The target is a TIGR03067 domain-containing protein: MLQGSWTLVSGEQDGVEIPAADLDEYHLTITGNRHLVQWAGAVLEGTHTIDESQTPIAIDSADSVGPFEGMSLKGIVELDGNQLNICFAAPGQPRPTEFTTRDNKATVLHRWKRQDQ

The starting antibody Fv (chains numbered sequentially; H: marks heavy, L: light, and no prefix the target): VH: EVQLQESGPSLVKPSQTLSLTCSVTGDRRISYFLSWIRKFPGNKLEYMGYIIDPIWIFYHPSLKSRISITRDTSKNQHYLQLSSVTTEDTATYYCANINLEYWGEGTLVTVSA VL: DIVLTQSPATLSVTPGDSVSLSCRASQSIDDKLHWYQQKSHESPRLLIKYASTLESGIPSRFSGSGSGTDFTLSINSVETEDFGMYFCQQRLDEDRTFGGGTKLEIK

Predicted starting complex, target first:
Amino acid sequence: MLQGSWTLVSGEQDGVEIPAADLDEYHLTITGNRHLVQWAGAVLEGTHTIDESQTPIAIDSADSVGPFEGMSLKGIVELDGNQLNICFAAPGQPRPTEFTTRDNKATVLHRWKRQDQ
Amino acid sequence: EVQLQESGPSLVKPSQTLSLTCSVTGDRRISYFLSWIRKFPGNKLEYMGYIIDPIWIFYHPSLKSRISITRDTSKNQHYLQLSSVTTEDTATYYCANINLEYWGEGTLVTVSA
Amino acid sequence: DIVLTQSPATLSVTPGDSVSLSCRASQSIDDKLHWYQQKSHESPRLLIKYASTLESGIPSRFSGSGSGTDFTLSINSVETEDFGMYFCQQRLDEDRTFGGGTKLEIK
């Protein structure tokens, strides 16, 4: 369901949208339970688990490379056609319940578009 | 090969804004994942916050109303600003990568009338 | 909030002694504990990641153990260059809280 290559379209944190000019060419690759995020030569990678029995669908991330190395993040995901929305709480914070960072401390929302083959 | 160096004024008056620069050389990927730490008199360390520019920022809750961490992508530099300082902000300030494997030399900032 | 309590505050030893430094967390942090050394007039230096993983370039006389709430840094046969401050740090949440430190000094 989440498999493939994705390009970052938009993001927000603490109710503040990331300016379009600050969006470098970010790439997310999901292969099985593994994820890789690349931008400007920087790399973040790890593994995740999906719980489709939850509404919204739950995702837990465990990064092995990058700024959250050795930490766990709790999030929610939704897929609407070729658009993937992922909302994570900061490590150590409870799972978000909505795809918004407004009035939701320490959460980040990223919207991804499936990359054409 | 990775080097981090803090720079800025060593003396700041109460109520002013403390402004520091961290310069990174060597591995430019480190410059996307930087943090600031300070050490108070009495050897207490505080993790102030970090930036993963531009997709994620964390500030320690006790500092959130006064702190700003920003990056200049063209210069491999990070900037710490701490507003409305008091004498309790007197400390040695360090920049480091987010996983604290590489540290700058630190710079002592004294807040005094 | 996670609080780390280091003990003892000061430990006076003779070179060649073996020592253990304690760090106790106010709640379980699993293995999410790092150890740092800071000598006089130097920046902190990462020694141990995730309770027990020795950082590259750190002498093998250093080791770490523990999980949950109780953690120990051990130095087998202290050398003169080992004197200084030792800090633990939790990595469970983004506060990334440090302990208050243990001073290792010459007797």

Every structure and outcome here is a computed prediction rather than a measurement.

## Design 1

Should H:Ile52 to Tyr, H:Asn99 to Ile and L:Arg91 to Tyr be considered a gain-of-binding combination?

No, predicted binding falls far below the start, which remains the incumbent, or best design so far. H:Tyr52 keeps Pro67 but trades Phe68 for Trp39 and Leu44. Nonpolar H:Ile99 loses the hydrogen bond to Gly66's backbone, and the salt bridge between L:Lys49 and Glu69 disappears. L:Tyr91 settles against Met71, apparently without compensating.

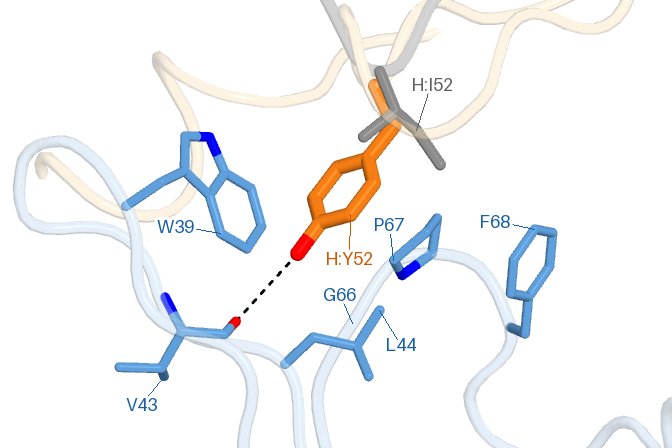
H:Ile52 (gray) to Tyr (orange), with target Trp39, Leu44, Pro67 and Phe68 (blue). Here and below, any dashes link polar atoms that lie close in one sampled model; some don't hold up in repeat predictions, and the text doesn't count them.

## Design 2

Are H:Arg28 to Tyr, H:Tyr32 to Ser and L:Tyr50 to Ser harmful or helpful?

Neither; the prediction is roughly neutral. H:Ser32 gives up packing against Trp39 and Ala40, L:Ser50 leaves Glu69 and Gly70, and H:Tyr28 only grazes Ala40. New Trp39 contacts from H:Ile52 and H:Ile55 may offset the missing rings.

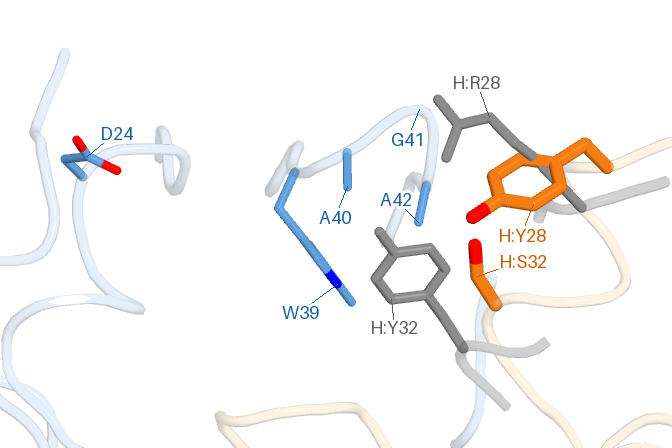
H:Tyr32 to Ser and H:Arg28 to Tyr, with Trp39, Ala40 and Ala42.

## Design 3

How does H:Pro54 to Thr with L:Asp95 to Ser compare with the incumbent?

It probably matches it in modelled binding. The proline rests against Ile18, Asp22 and Tyr26, whereas threonine just brushes Pro19, suggesting that this packing is dispensable. Neither residue at L:95 steadily contacts the target.

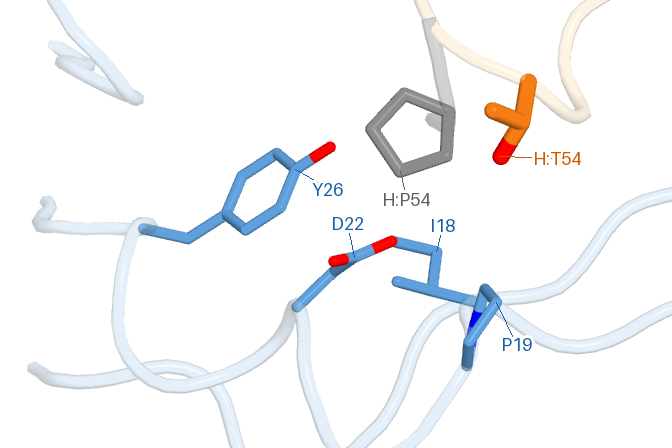
H:Pro54 to Thr, with Ile18, Pro19, Asp22 and Tyr26.

## Design 4

Is H:Pro54 to Lys with L:Tyr50 to Phe better, worse or the same for binding?

Better, the prediction says, and it becomes the incumbent. H:Lys54 only skims the proline's partners, but neighboring H:Asp53 swaps its backbone hydrogen bond with Tyr26 for side-chain bonds to Tyr26 and Trp39. Removing the rigid proline may let the loop adjust. L:Phe50, lacking a hydroxyl, loses the bond to Glu69's backbone but stays against Gly70. Either edit could be responsible.

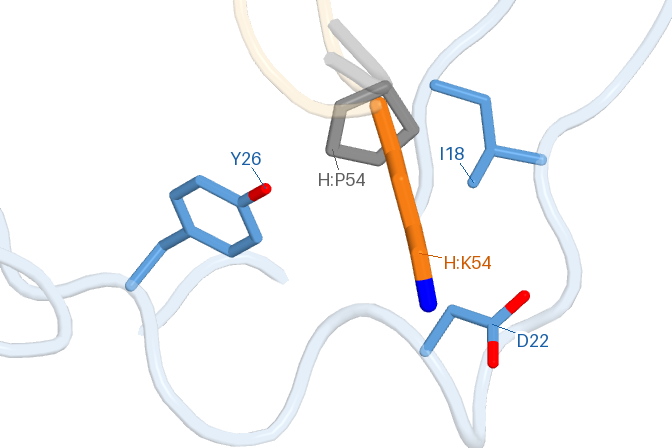
H:Pro54 to Lys, with Ile18, Asp22 and Tyr26.

## Design 5

Are H:Tyr50 to Lys, H:Asn99 to Ser and L:Arg91 to Lys bad news for binding?

Yes, predicted binding is far worse. H:Lys50 loses aromatic packing against Phe68 and puts a charge beside a hydrophobic patch. The shorter H:Ser99 leaves Gly66 and Pro67. These costs seem to outweigh L:Lys91's new hydrogen bond to Glu69's backbone.

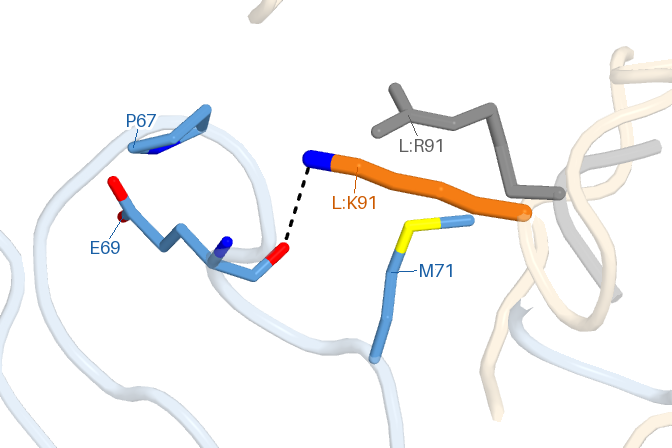
L:Arg91 to Lys, with Pro67, Glu69 and Met71.

## Design 6

Do H:Asp53 to Glu, L:Asp93 to Glu and L:Glu94 to Asp weaken or strengthen the association?

They are predicted to do neither. H:Glu53 keeps the hydrogen bond to Tyr26 but loses that to Trp39. L:Asp94 adds Ala90 packing and a backbone hydrogen bond with Pro91, while L:Glu93 stays peripheral. With charges conserved, gains and losses may cancel.

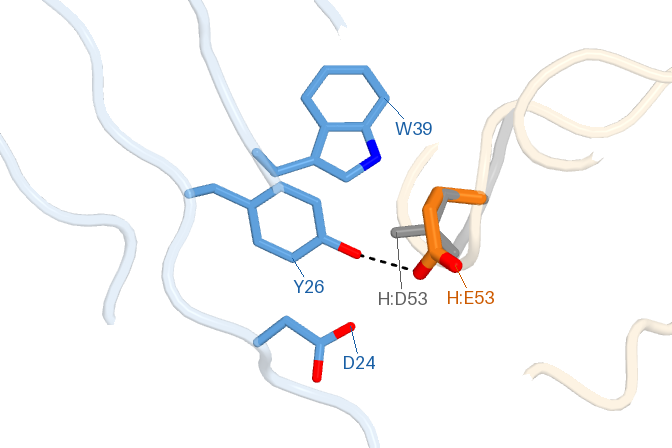
H:Asp53 to Glu, with Tyr26 and Trp39.

## Design 7

Do H:Trp56 to Arg, L:Leu92 to Phe and L:Arg96 to Gln make a gain-of-binding variant?

No, computed binding is about level. The tryptophan lies against Phe68, Leu73, Phe88, Ala90 and Val108; arginine retains only Val108 and adds Trp39. L:Gln96 loses already faint contacts. L:Phe92 gains packing and a backbone hydrogen bond with Gly92, possibly compensating.

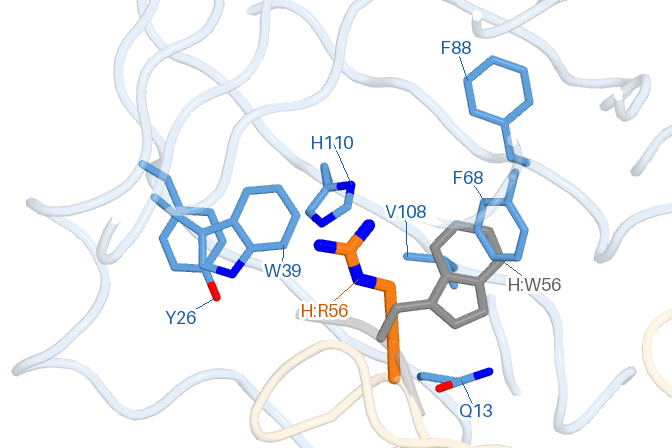
H:Trp56 to Arg, with Trp39, Phe68, Phe88 and Val108.

## Design 8

Are H:Ile98 to Leu and L:Phe50 to Met harmful or helpful?

Harmful, according to the prediction. H:Leu98 still meets Pro67 and L:Met50 still meets Gly70. Elsewhere H:Ile52 loses Trp39, but other contacts form, so the contacts offer no clear explanation.

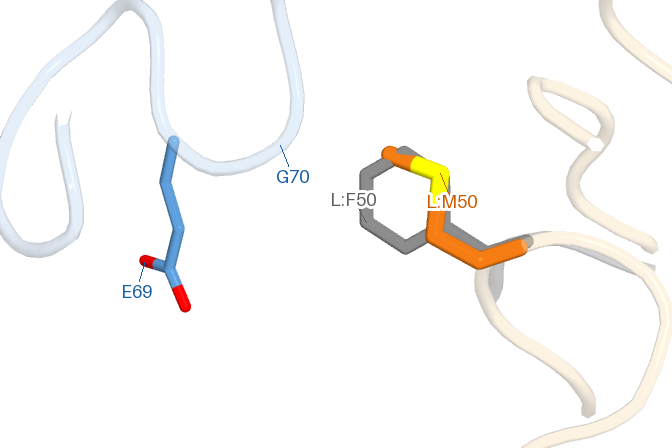
L:Phe50 to Met, with Glu69 and Gly70.

## Design 9

How does H:Trp56 to Asp with L:Phe50 to Leu fare against the incumbent?

It is expected to roughly match it. L:Leu50 preserves the Gly70 contact, but small, charged H:Asp56 forfeits the tryptophan's hydrophobic packing. H:Asn99 gains a hydrogen bond to Glu69, though that hardly explains such tolerance.

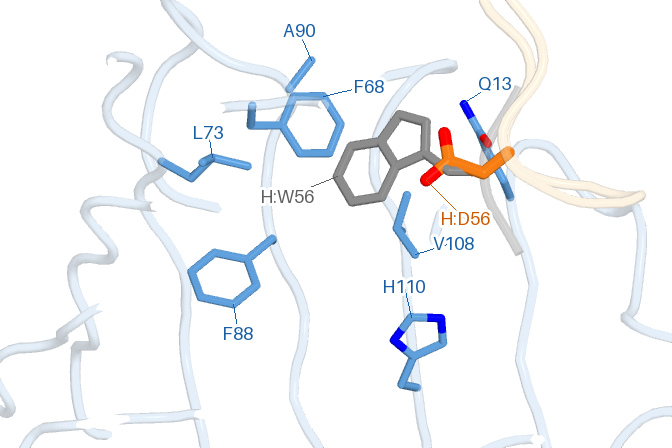
H:Trp56 to Asp, with Phe68, Leu73, Phe88 and Val108.

## Design 10

Is binding better, worse or the same with H:Asp53 to Glu, H:Asn99 to Ser and L:Phe50 to Val?

Worse, as modelled. H:Glu53 retains only a backbone hydrogen bond to Tyr26, H:Ser99 releases Gly66 and Pro67, and L:Val50 falls short of Gly70. Since Design 6 tolerates H:Glu53, the two shortened side chains are likelier causes.

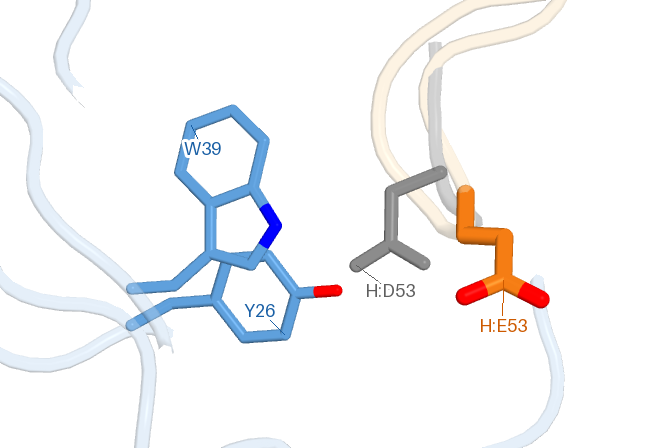
H:Asp53 to Glu, with Tyr26 and Trp39.

## Design 11

Would H:Phe33 to Gly, H:Ile52 to Val and H:Ile55 to Val be bad news?

Yes, predicted binding drops. H:Gly33 has no ring to lay against Trp39, Ala42 and Pro67. H:Val52 keeps Pro67 but loses Trp39 and Phe68, and H:Val55 shifts from Tyr26 and His110 to Ile18. Together the edits probably leave too much hydrophobic surface uncovered.

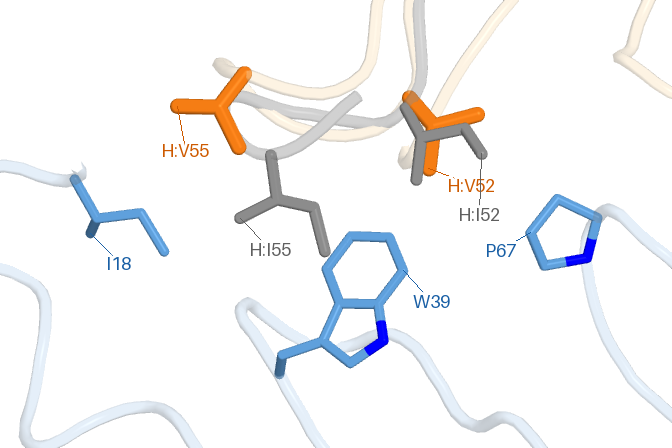
H:Ile55 to Val and H:Ile52 to Val, with Ile18, Trp39 and Pro67, the old binder overlaid on the new pose.

## Design 12

Do H:Arg29 to Leu, L:Leu92 to Val and L:Arg96 to Ile weaken or strengthen the association?

They are predicted to weaken it. H:Leu29 keeps Gly41 and adds Ala42, and the light-chain edits shed only glancing contacts. The cost may be indirect: H:Asp53 loses its hydrogen bond to Trp39, and H:Ile55 its Tyr26 packing and backbone bond to His110.

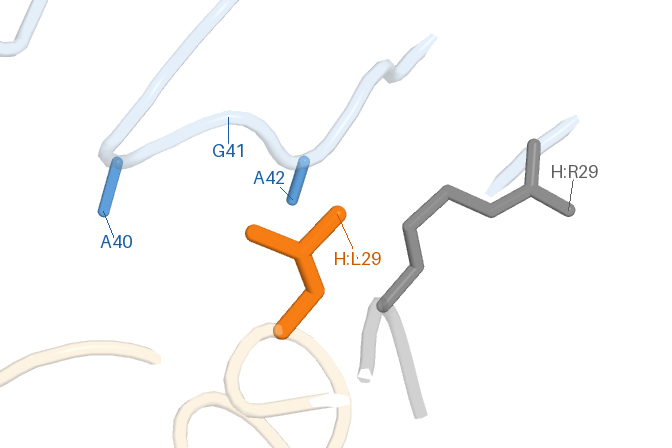
H:Arg29 to Leu, with Gly41 and Ala42.

## Design 13

Should H:Ile55 to Gly, H:Ile98 to Thr and L:Phe50 to Tyr count as a gain in binding?

No, the modelled effect is neutral. H:Gly55 lets go of Tyr26 and His110, while H:Thr98 keeps Pro67. The restored hydroxyl of L:Tyr50 bonds to Glu69's backbone again and H:Trp56 picks up His110, perhaps balancing the loss.

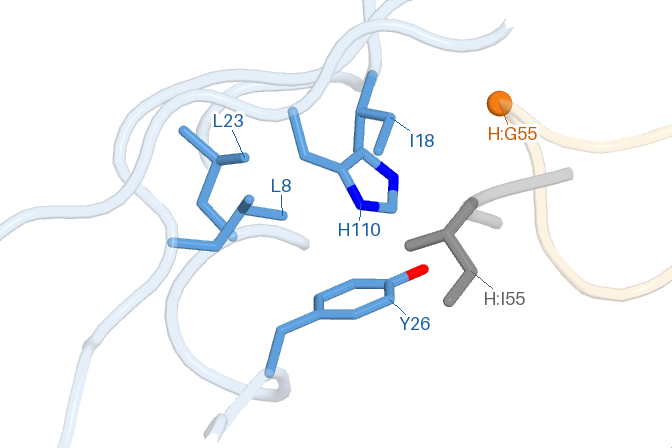
H:Ile55 to Gly, with Ile18, Tyr26 and His110.

## Design 14

Are H:Ile52 to Phe and H:Ile57 to Arg harmful or helpful?

Harmful to predicted binding. H:Phe52 keeps the isoleucine's partners and adds Leu44, and H:Arg57 preserves the backbone hydrogen bond to Gln13. However, H:Ile55 loses Tyr26 and its bond to His110, suggesting that added bulk displaces the loop.

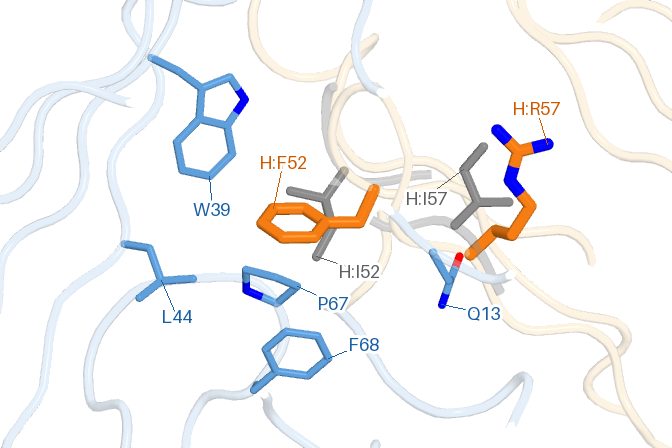
H:Ile52 to Phe and H:Ile57 to Arg, with Gln13, Trp39, Leu44 and Phe68.

## Design 15

How does the design with H:Tyr50 to Trp, H:Ile98 to Thr and L:Glu94 to His compare?

It is predicted to outperform the incumbent, and replaces it. The larger ring of H:Trp50 covers Pro67 as well as Phe68. L:His94 keeps Pro91, adding a backbone hydrogen bond there and packing against Ala90. H:Thr98 stays on Pro67, although H:Asn99 loses its Gly66 bond. Neutral designs also show H:Thr98 or these L:94 contacts, which hints at the tryptophan without isolating it.

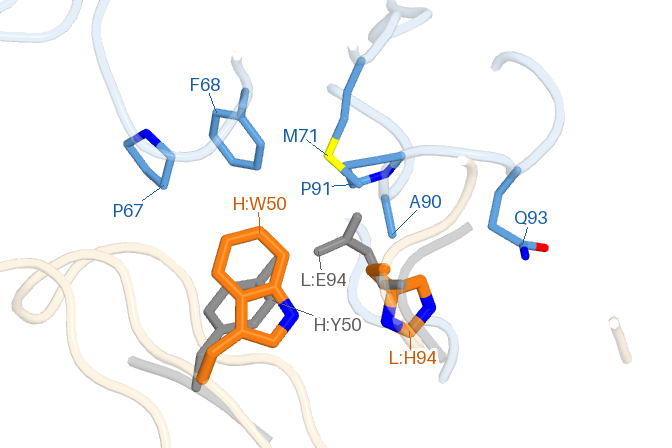
L:Glu94 to His and H:Tyr50 to Trp, with Pro67, Phe68, Ala90 and Pro91.

## Which design is best overall?

Design 15, predicted to bind far better than the start, carries H:Pro54 to Lys and L:Tyr50 to Phe from Design 4, plus its own three edits: VH: EVQLQESGPSLVKPSQTLSLTCSVTGDRRISYFLSWIRKFPGNKLEYMGWIIDKIWIFYHPSLKSRISITRDTSKNQHYLQLSSVTTEDTATYYCANTNLEYWGEGTLVTVSA VL: DIVLTQSPATLSVTPGDSVSLSCRASQSIDDKLHWYQQKSHESPRLLIKFASTLESGIPSRFSGSGSGTDFTLSINSVETEDFGMYFCQQRLDHDRTFGGGTKLEIK

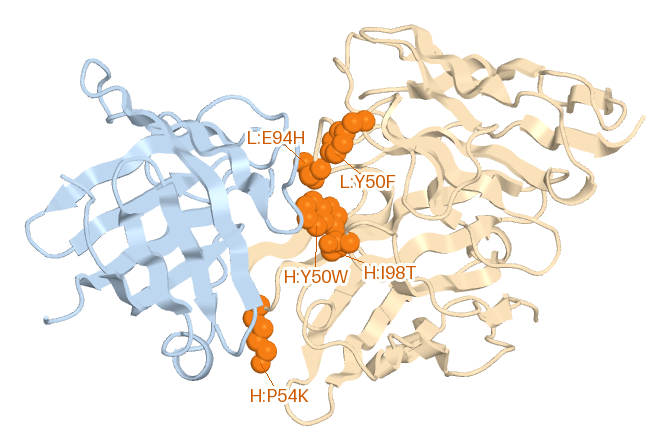
The final complex, with the target pale blue, the binder pale orange and changed side chains as orange spheres.

## What does this target want?

The predictions favor hydrophobic cover over Trp39, Pro67 and Phe68: aromatic rings at H:33 and H:50, and isoleucine at H:52. Around this core they favor H:Asp53 hydrogen-bonding to Tyr26 and Trp39, H:Lys54 forming a salt bridge with Asp22 as in the final complex, L:Phe50 against Gly70, and L:His94 against Ala90 and Pro91. H:Trp56 packs extensively but appears replaceable.

They disfavor resizing H:Ile52, replacing H:Asn99 with serine or isoleucine, stripping the H:Phe33 ring, and putting lysine at H:50. Each preference is inferred from edits made in combination.